Antibody substitutions against a PepSY domain-containing protein

The target is a PepSY domain-containing protein from Burkholderiales: MLAMLLATTGLAALSLWPATSDAGDNDHELARQALRQGQVLPLRTVLDQVEQQYQGQVIKVEFDREDGRFVYEIRLLQNDGKVVKLEIDASNGSLISMKRKK

The starting antibody Fv, with heavy (H:) and light (L:) chains each numbered sequentially: VH: QVQLVQSGAEVKKPGASVKVSCKASGYNFELAPINWMRQAPGQGLEWMGWILPFFDTPTYADKFQGRVTFTLDTSISTAYMELSRLRSDDTAVYYCARQVGIGGAFDYWGQGTLVTVSS VL: DVVMTQSPLSLPVTLGQPASISCRSSQSLQVSRGNSLLHWYLQKPGQSPQLLIYLASNRASGVPDRFSGSGSGTDFTLKISRVEAEDVGVYYCMQALRPPYTFGQGTKLEIK

Predicted starting complex, target first:
Amino acid sequence: MLAMLLATTGLAALSLWPATSDAGDNDHELARQALRQGQVLPLRTVLDQVEQQYQGQVIKVEFDREDGRFVYEIRLLQNDGKVVKLEIDASNGSLISMKRKK
Amino acid sequence: QVQLVQSGAEVKKPGASVKVSCKASGYNFELAPINWMRQAPGQGLEWMGWILPFFDTPTYADKFQGRVTFTLDTSISTAYMELSRLRSDDTAVYYCARQVGIGGAFDYWGQGTLVTVSS
Amino acid sequence: DVVMTQSPLSLPVTLGQPASISCRSSQSLQVSRGNSLLHWYLQKPGQSPQLLIYLASNRASGVPDRFSGSGSGTDFTLKISRVEAEDVGVYYCMQALRPPYTFGQGTKLEIK
Repeated sequence: MLAMLLATTGLAALSLWPATSDAGDNDHELARQALRQGQVLPLRTVLDQVEQQYQGQVIKVEFDREDGRFVYEIRLLQNDGKVVKLEIDASNGSLISMKRKK
Repeated sequence: QVQLVQSGAEVKKPGASVKVSCKASGYNFELAPINWMRQAPGQGLEWMGWILPFFDTPTYADKFQGRVTFTLDTSISTAYMELSRLRSDDTAVYYCARQVGIGGAFDYWGQGTLVTVSS
Repeated sequence: DVVMTQSPLSLPVTLGQPASISCRSSQSLQVSRGNSLLHWYLQKPGQSPQLLIYLASNRASGVPDRFSGSGSGTDFTLKISRVEAEDVGVYYCMQALRPPYTFGQGTKLEIK
């Protein structure tokens, strides 16, 4: 599954991820406005800092809207082969949840 | 209400160790790094390192590597900093602070713990 | 290590007048367009530091709008449009681009 944020100017600067999105047209427009207004951190910034502070290799990224806020969902492959899923508030980088996967 | 409450002031002799506690409340302790700073009397702030509770993995500034240890007791949402082989120039106020996510600032600080090292 | 340099180190200001504090880093703190990993703290007399500005220009919760931050790359400025008595203390900038996180030397703001 691919990141849905190609329509935002900040994310277009970060990568050429092909995106299909389950979000409606309203969610895409809100995401574009948030990025243009500097209300979300660019994905590249988040990934660089995740790799600096967290153990593991980023293997999957999603951008979602949850509970009225924008969220980066990031999966890290750890050295022991397990996966950790991070949910990060895109506006300020706060960690919303962290779960171990099998 | 997010709160970080630190242990009380300590007086130590050179060569001893000190362990400062930092009890967190009002948020999910596992989700934010705890950073440790110190401030010598009349001086500026110095970063000592961080620990991320979810991974129980510390990172130390090179200056303190080998003398400082960060540990946790997650059952009581408490972080600890232990500094060994104390010298008189370790006299300082020691602070814990919560880091706001990725590359973020320190949004809540403990009240500080004065550690005095004197012969 | 990234070296952070503040100026001035001492800043006497008349009540109601503007104040400006400069912070320079030895390396660029910019991570993308409009984002620099530079934060400002105020330590009031006898208190712990408190967050004032994050990511160069965003005011922390509860911080009055007379405080503003600007700058990018290596040069950053904190401005107070009208200094009030409660603004007395030591102001620190901090870089969070890479460990070790480093602070400026501090700028002591006093009412003259």

Nothing here is measured in a lab: the structures are computed, and each effect is judged by how a prediction model scores the interface.

What does L:G34R do in the first light-chain loop, CDR-L1?

Prediction: The variant is superior to the start by the score. L:Gly34 has no lasting contact with the target, whose residues appear here without a prefix. The arginine lies against Gln37 and Gly38 and hydrogen bonds to the Gln37 backbone, while neighbouring L:Asn35 settles against Leu41. A long hydrogen bond donor seems to reach surface that glycine cannot. The substitution is carried forward.

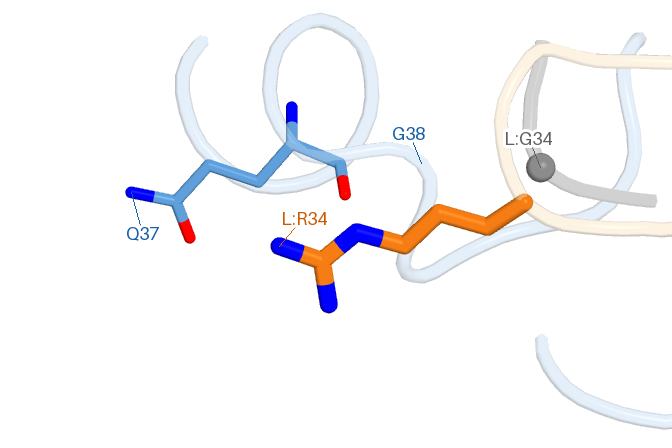
L:G34R beside target Gln37 and Gly38, with the old binder overlaid on the new pose, the old side chain gray, the new one orange and target residues blue. In every panel, a dashed line is a polar contact in that particular model; a bond that most other predictions lack is treated as absent in the text.

How does H:L31F fare in CDR-H1?

Prediction: Predicted binding is unchanged from the best design so far. Phenylalanine rests on Leu95, Ser97 and Met98, just as leucine does, and H:Phe55 loses contact with Met98. The larger ring finds no new partner, and the leucine stays.

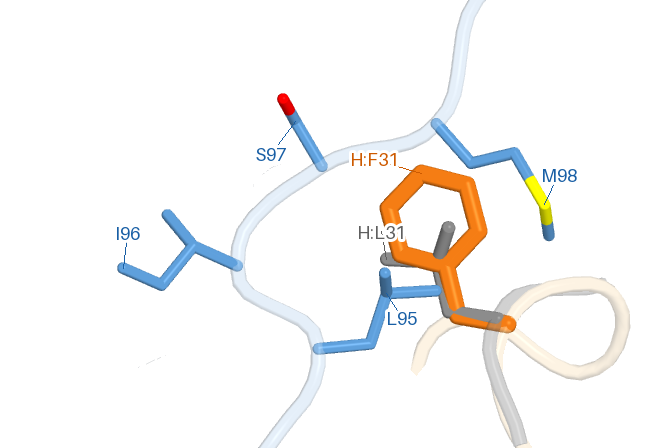
H:L31F with target Leu95, Ile96, Ser97 and Met98.

What happens when L:S32E puts a negative charge in CDR-L1?

Prediction: Predicted binding is reduced. Both serine and glutamate sit against Pro42, so the contacts do not explain the drop. One possibility is that the carboxylate gives up some surrounding water beside a proline that cannot pair with its charge. Serine is retained.

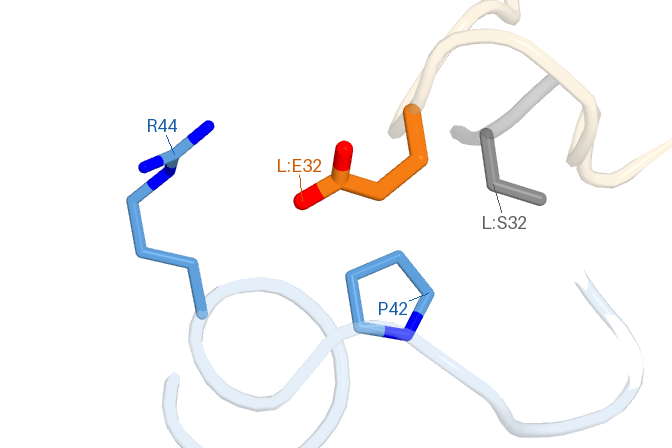
L:S32E with target Pro42 and Arg44.

What comes of H:L52M/T57S, a pair of substitutions in CDR-H2?

Prediction: This round is level by the score. Methionine keeps the leucine's contact with Tyr54 and also reaches Met98. Serine still touches Gln55 but lacks the threonine's hydrogen bond to it. A gain and a loss may cancel, or neither may matter much. The pair is set aside.

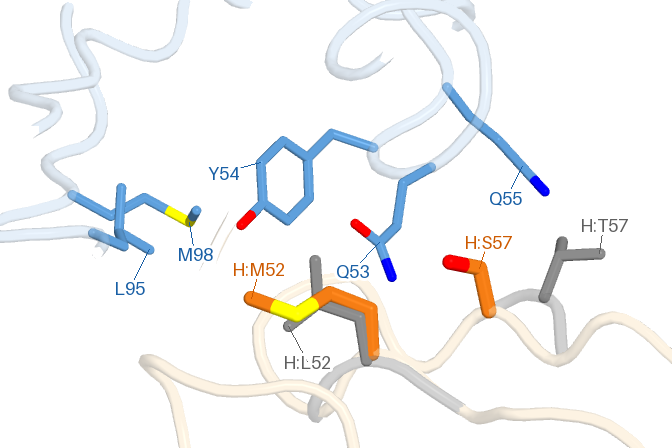
H:L52M/T57S with target Gln53, Tyr54, Gln55, Leu95 and Met98.

How does the design respond to H:F55Y/I102T, which brings hydroxyl groups into CDR-H2 and CDR-H3?

Prediction: It is inferior by the score. H:Ile102 nestles among Gln49, Val50, Tyr54, Ile88 and Gly93. Threonine preserves the backbone hydrogen bond with Gly93, but its packing shrinks to Gln49. At H:55, tyrosine stays on Tyr54 and trades Met98 for Gln55, bonding to that residue's backbone.

A smaller, polar residue at H:102 probably fills this largely hydrophobic patch poorly, although the round does not separate the substitutions. Neither is kept.

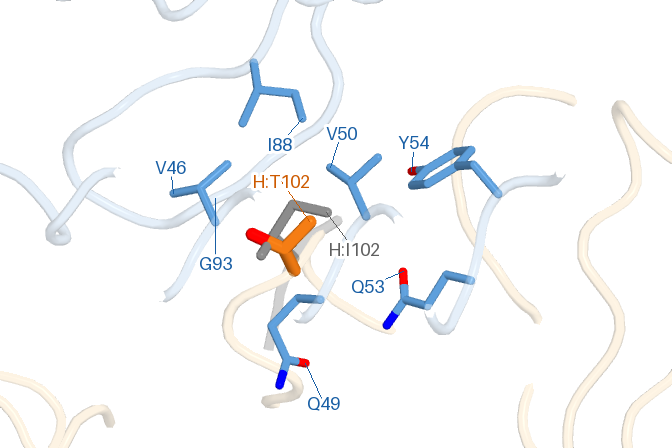
H:I102T among target Val46, Gln49, Val50, Gln53, Tyr54, Ile88 and Gly93.

What if H:F54E exchanges a CDR-H2 ring for an acid?

Prediction: The variant has reduced predicted binding. H:Phe54 lies across Val84, Met98 and Arg100 on the target's strands. Glutamate keeps the backbone hydrogen bond to Arg100, adds a salt bridge with it and still touches Met98, but loses Val84. Elsewhere, H:Leu31 parts from Met98, while H:Leu52 meets Gln53 and L:Leu37 meets Gln49. The charge pair apparently cannot replace the ring's nonpolar coverage, and phenylalanine remains.

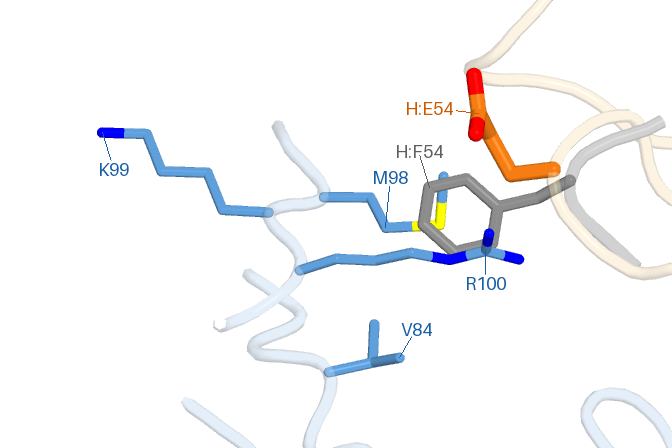
H:F54E with target Val84, Met98, Lys99 and Arg100.

Back in CDR-L1, what is the effect of L:N35S?

Prediction: The score is about the same. L:Asn35 hydrogen bonds to the Gly38 backbone and leans on Leu41, whereas the shorter serine only grazes Leu41. Meanwhile, H:Phe54 picks up Lys99. The asparagine's contacts look dispensable, but with nothing gained it stays.

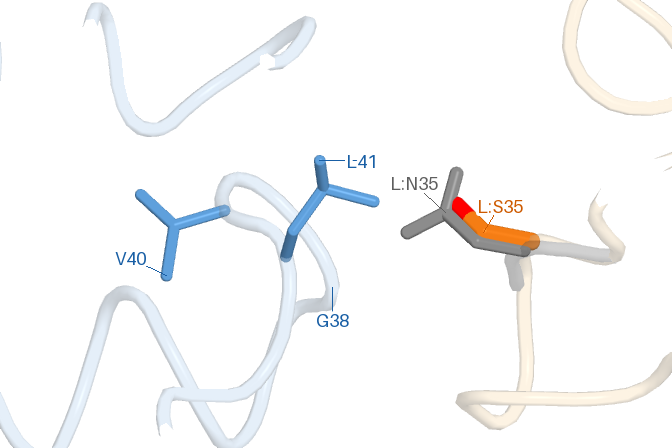
L:N35S with target Gly38, Val40 and Leu41.

What follows from H:E30R/F55R, which places arginines in CDR-H1 and CDR-H2?

Prediction: Predicted binding is greatly reduced. Beforehand, H:Glu30 just brushes Met98 and H:Phe55 rests on Tyr54 and Met98. Afterwards the model cannot place the antibody reliably, so there are no new contacts to interpret. Putting a charge on the ring's hydrophobic footing is a plausible cause, but the charge reversal at H:30 could also contribute. Both are dropped.

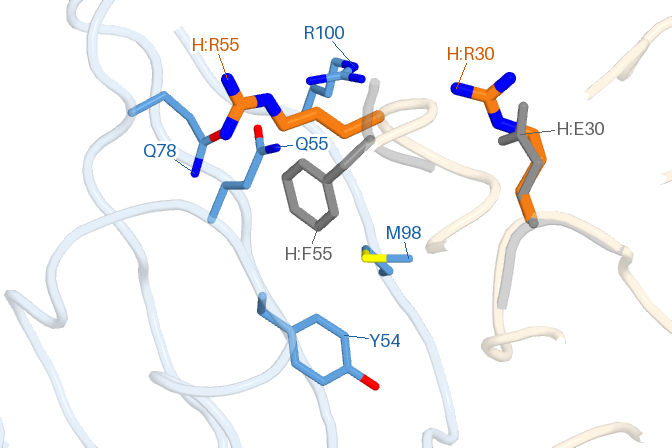
H:E30R/F55R overlaid on the earlier design's pose, with target Tyr54, Gln55, Gln78, Met98 and Arg100.

What does removing a charge from CDR-L3 with L:R98N do?

Prediction: It leaves predicted binding unchanged. Arginine and asparagine each make only glancing contact with Gln52, which suggests that this charge contributes little. L:Leu37 gains contact with Gln49, without evident benefit. The best design so far stands.

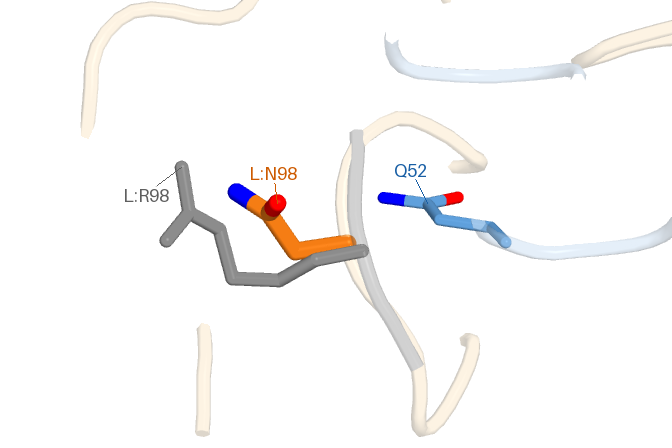
L:R98N with target Gln52.

How does H:F55I, a branched side chain in place of a CDR-H2 ring, compare?

Prediction: The two designs are comparable by the score. Isoleucine holds on to Tyr54 but not Met98, and H:Phe54 now touches Tyr54 too. H:Ile102 loses Ile88, and L:Leu97 loses its backbone hydrogen bond to Gln52. A nonpolar side chain therefore seems sufficient at H:55 even without a ring. Phenylalanine is retained.

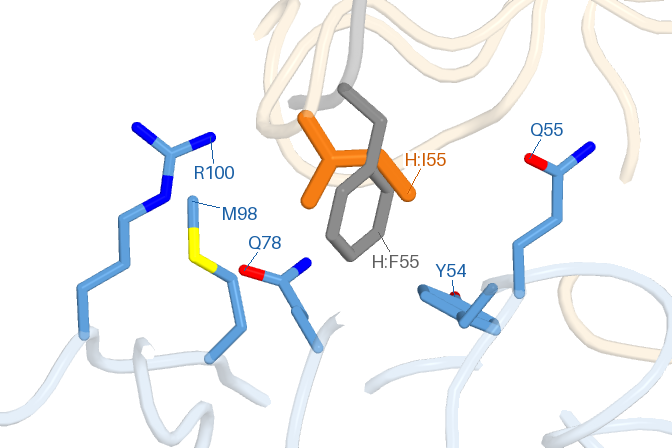
H:F55I with target Tyr54, Gln55, Gln78, Met98 and Arg100.

What about H:E30M/L31V, at adjacent CDR-H1 positions?

Prediction: Predicted binding holds steady. Methionine gives up the glutamate's faint touch on Met98, and the shorter valine keeps Leu95 and Met98 while losing Ser97. Those lost contacts appear to count for little. Neither substitution is adopted.

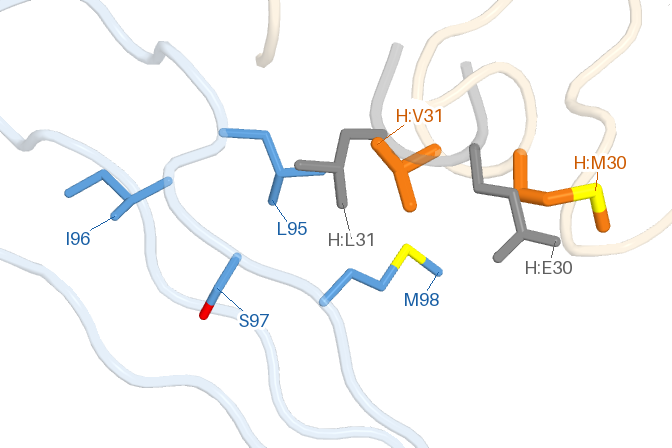
H:E30M/L31V with target Leu95, Ile96, Ser97 and Met98.

In the same loop, how does H:L31N/P33A fare?

Prediction: Predicted binding is improved. Asparagine touches only Leu95, where leucine also reaches Ser97 and Met98, and alanine loses the proline's marginal contact with Gln53. L:Leu37 gains Gln49, but that also happens in rounds with no improvement, so the contacts do not explain the result.

Replacing proline may relax the loop, or a polar residue may suit H:31. Neither substitution can be credited alone, and both join the best design so far.

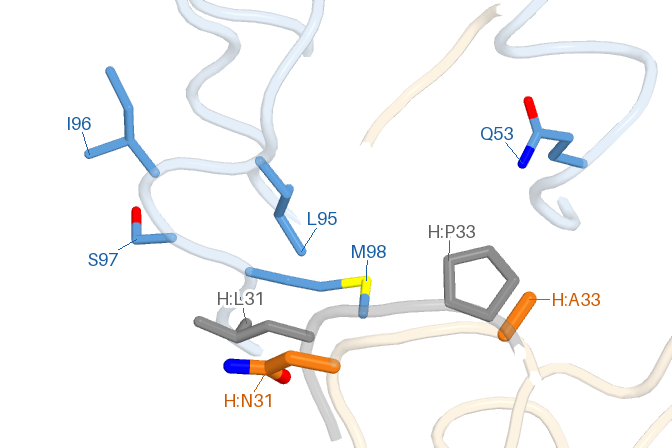
H:L31N/P33A with target Gln53, Leu95, Ile96, Ser97 and Met98.

What happens when H:A105R lengthens a side chain in CDR-H3?

Prediction: The result is superior by the score. Alanine makes no consistent contact, while arginine lies along Asn92 and hydrogen bonds to Ser94. The H:Gly101 backbone also gains a hydrogen bond to Gln53, and L:Leu37 lets go of Gln49. As at L:34, the likely benefit is a long side chain reaching uncharged polar groups. This substitution is carried forward.

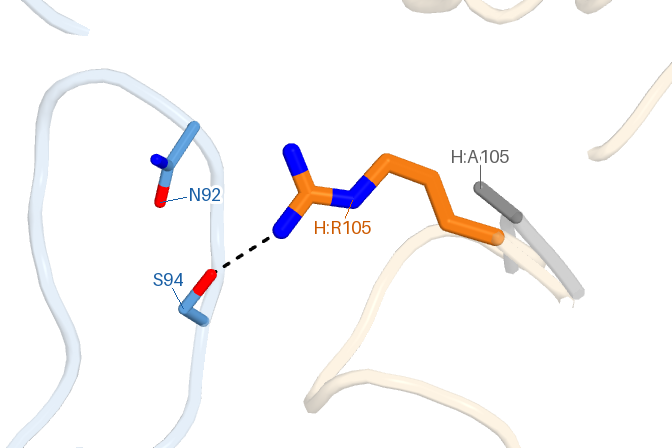
H:A105R with target Asn92 and Ser94.

What is the effect of making CDR-L3 more polar with L:L97N?

Prediction: Predicted binding is unchanged. With either residue, this position hydrogen bonds to Gln49 and Gln52 through its backbone, which probably explains why the side chain swap matters so little. Leucine stays.

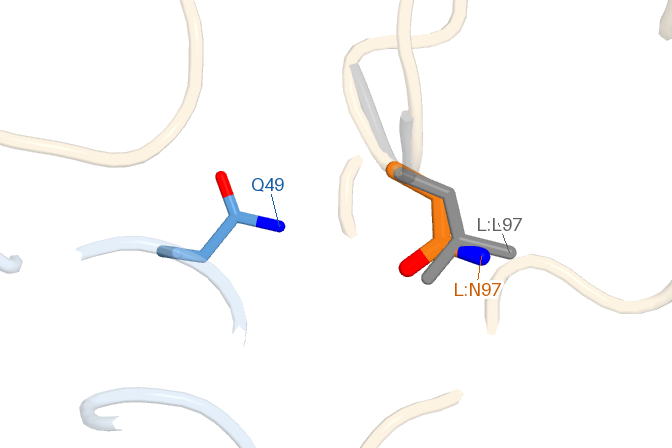
L:L97N with target Gln49.

How does the bulky H:E30W do in CDR-H1?

Prediction: It roughly ties with the best design so far. For all its size, tryptophan only skims Met98, as glutamate does. The position seems too peripheral for a large ring to find useful packing, and glutamate is kept.

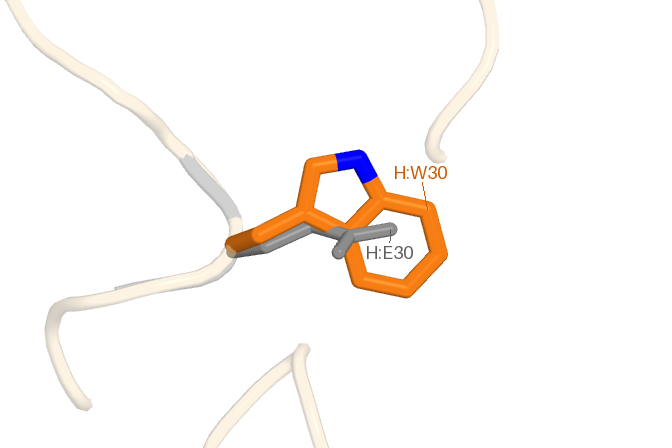
H:E30W, with no target residue near enough to be drawn.

What changes when H:G103S adds a small side chain to CDR-H3?

Prediction: The score shows no clear difference. The glycine's backbone hydrogen bond to Gln49 disappears, and serine lightly touches Asn92 and Gly93. The backbone bond to Gln53 passes from H:Gly101 to H:Ile102, which loses Val50, and H:Thr57 no longer packs against Gln55. The loop seems to adjust at little net cost. Glycine remains.

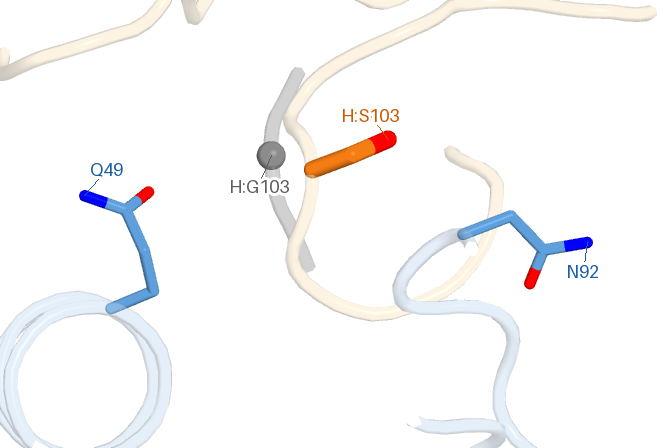
H:G103S with target Gln49 and Asn92.

What does extending the CDR-H1 amide by one carbon, H:N31Q, do?

Prediction: Predicted binding stays about the same. Asparagine rests on Leu95, whereas glutamine lies against Met98 and hydrogen bonds to its backbone. The two arrangements look similar in value, and asparagine is retained.

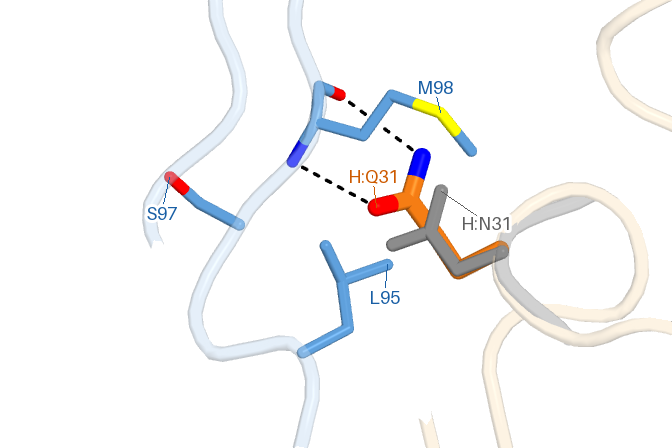
H:N31Q with target Leu95, Ser97 and Met98.

How does H:P58K fare in CDR-H2?

Prediction: The variant is on a par by the score. Neither proline nor lysine engages the target in a sustained way, which fits the neutral outcome, although nearby H:Phe55 picks up Met98. The substitution is not adopted.

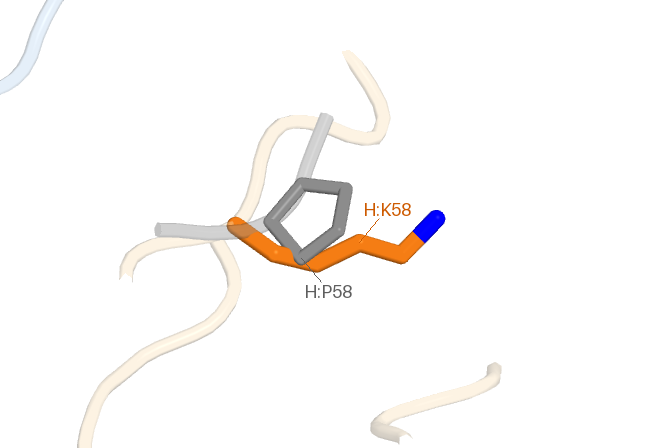
H:P58K, with no target residue close enough to show.

The best design overall combines L:G34R with H:L31N/P33A/A105R and is far superior to the start by the score, with a confidently predicted interface. Its sequence is: VH: QVQLVQSGAEVKKPGASVKVSCKASGYNFENAAINWMRQAPGQGLEWMGWILPFFDTPTYADKFQGRVTFTLDTSISTAYMELSRLRSDDTAVYYCARQVGIGGRFDYWGQGTLVTVSS VL: DVVMTQSPLSLPVTLGQPASISCRSSQSLQVSRRNSLLHWYLQKPGQSPQLLIYLASNRASGVPDRFSGSGSGTDFTLKISRVEAEDVGVYYCMQALRPPYTFGQGTKLEIK

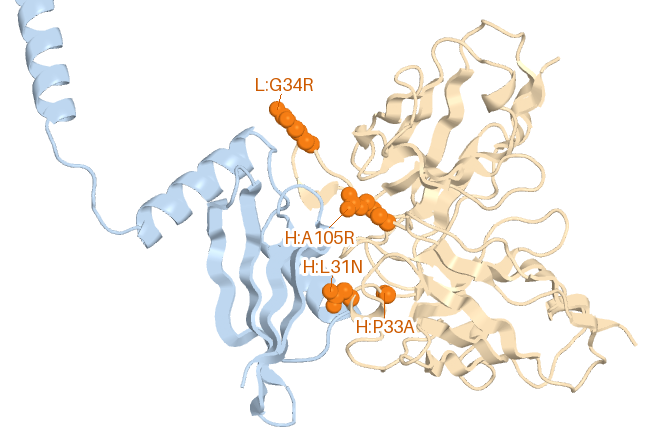
The whole final complex, with the target pale blue, the binder pale orange and side chains that differ from the start as orange spheres.

Against this target, the predictions favor a hydrophobic center. H:Ile102 fits among Val46, Val50, Tyr54 and Ile88 while its backbone bonds to Gly93, and H:Phe54 covers Val84, Met98 and Arg100. Tyr54 is also met by nonpolar side chains at H:52 and H:55, where the latter can be phenylalanine or isoleucine.

Around that center, they favor hydrogen bonds. Gln49, Gln52, Gln53 and Gln55 are engaged by the CDR-H3 and CDR-L3 backbones together with H:Gln99 and H:Thr57. Arginines at L:34 and H:105 extend the interface to the Gln37 backbone and to Ser94. In CDR-H1, the preferred combination is an amide at H:31 with alanine at H:33.

The predictions argue against glutamate at H:54 or L:32, against the more polar pair H:F55Y/I102T, and most strongly against arginines at H:30 and H:55 together. They favor keeping the central packing nonpolar and placing long hydrogen bond donors where polar target groups lie just beyond a small residue's reach.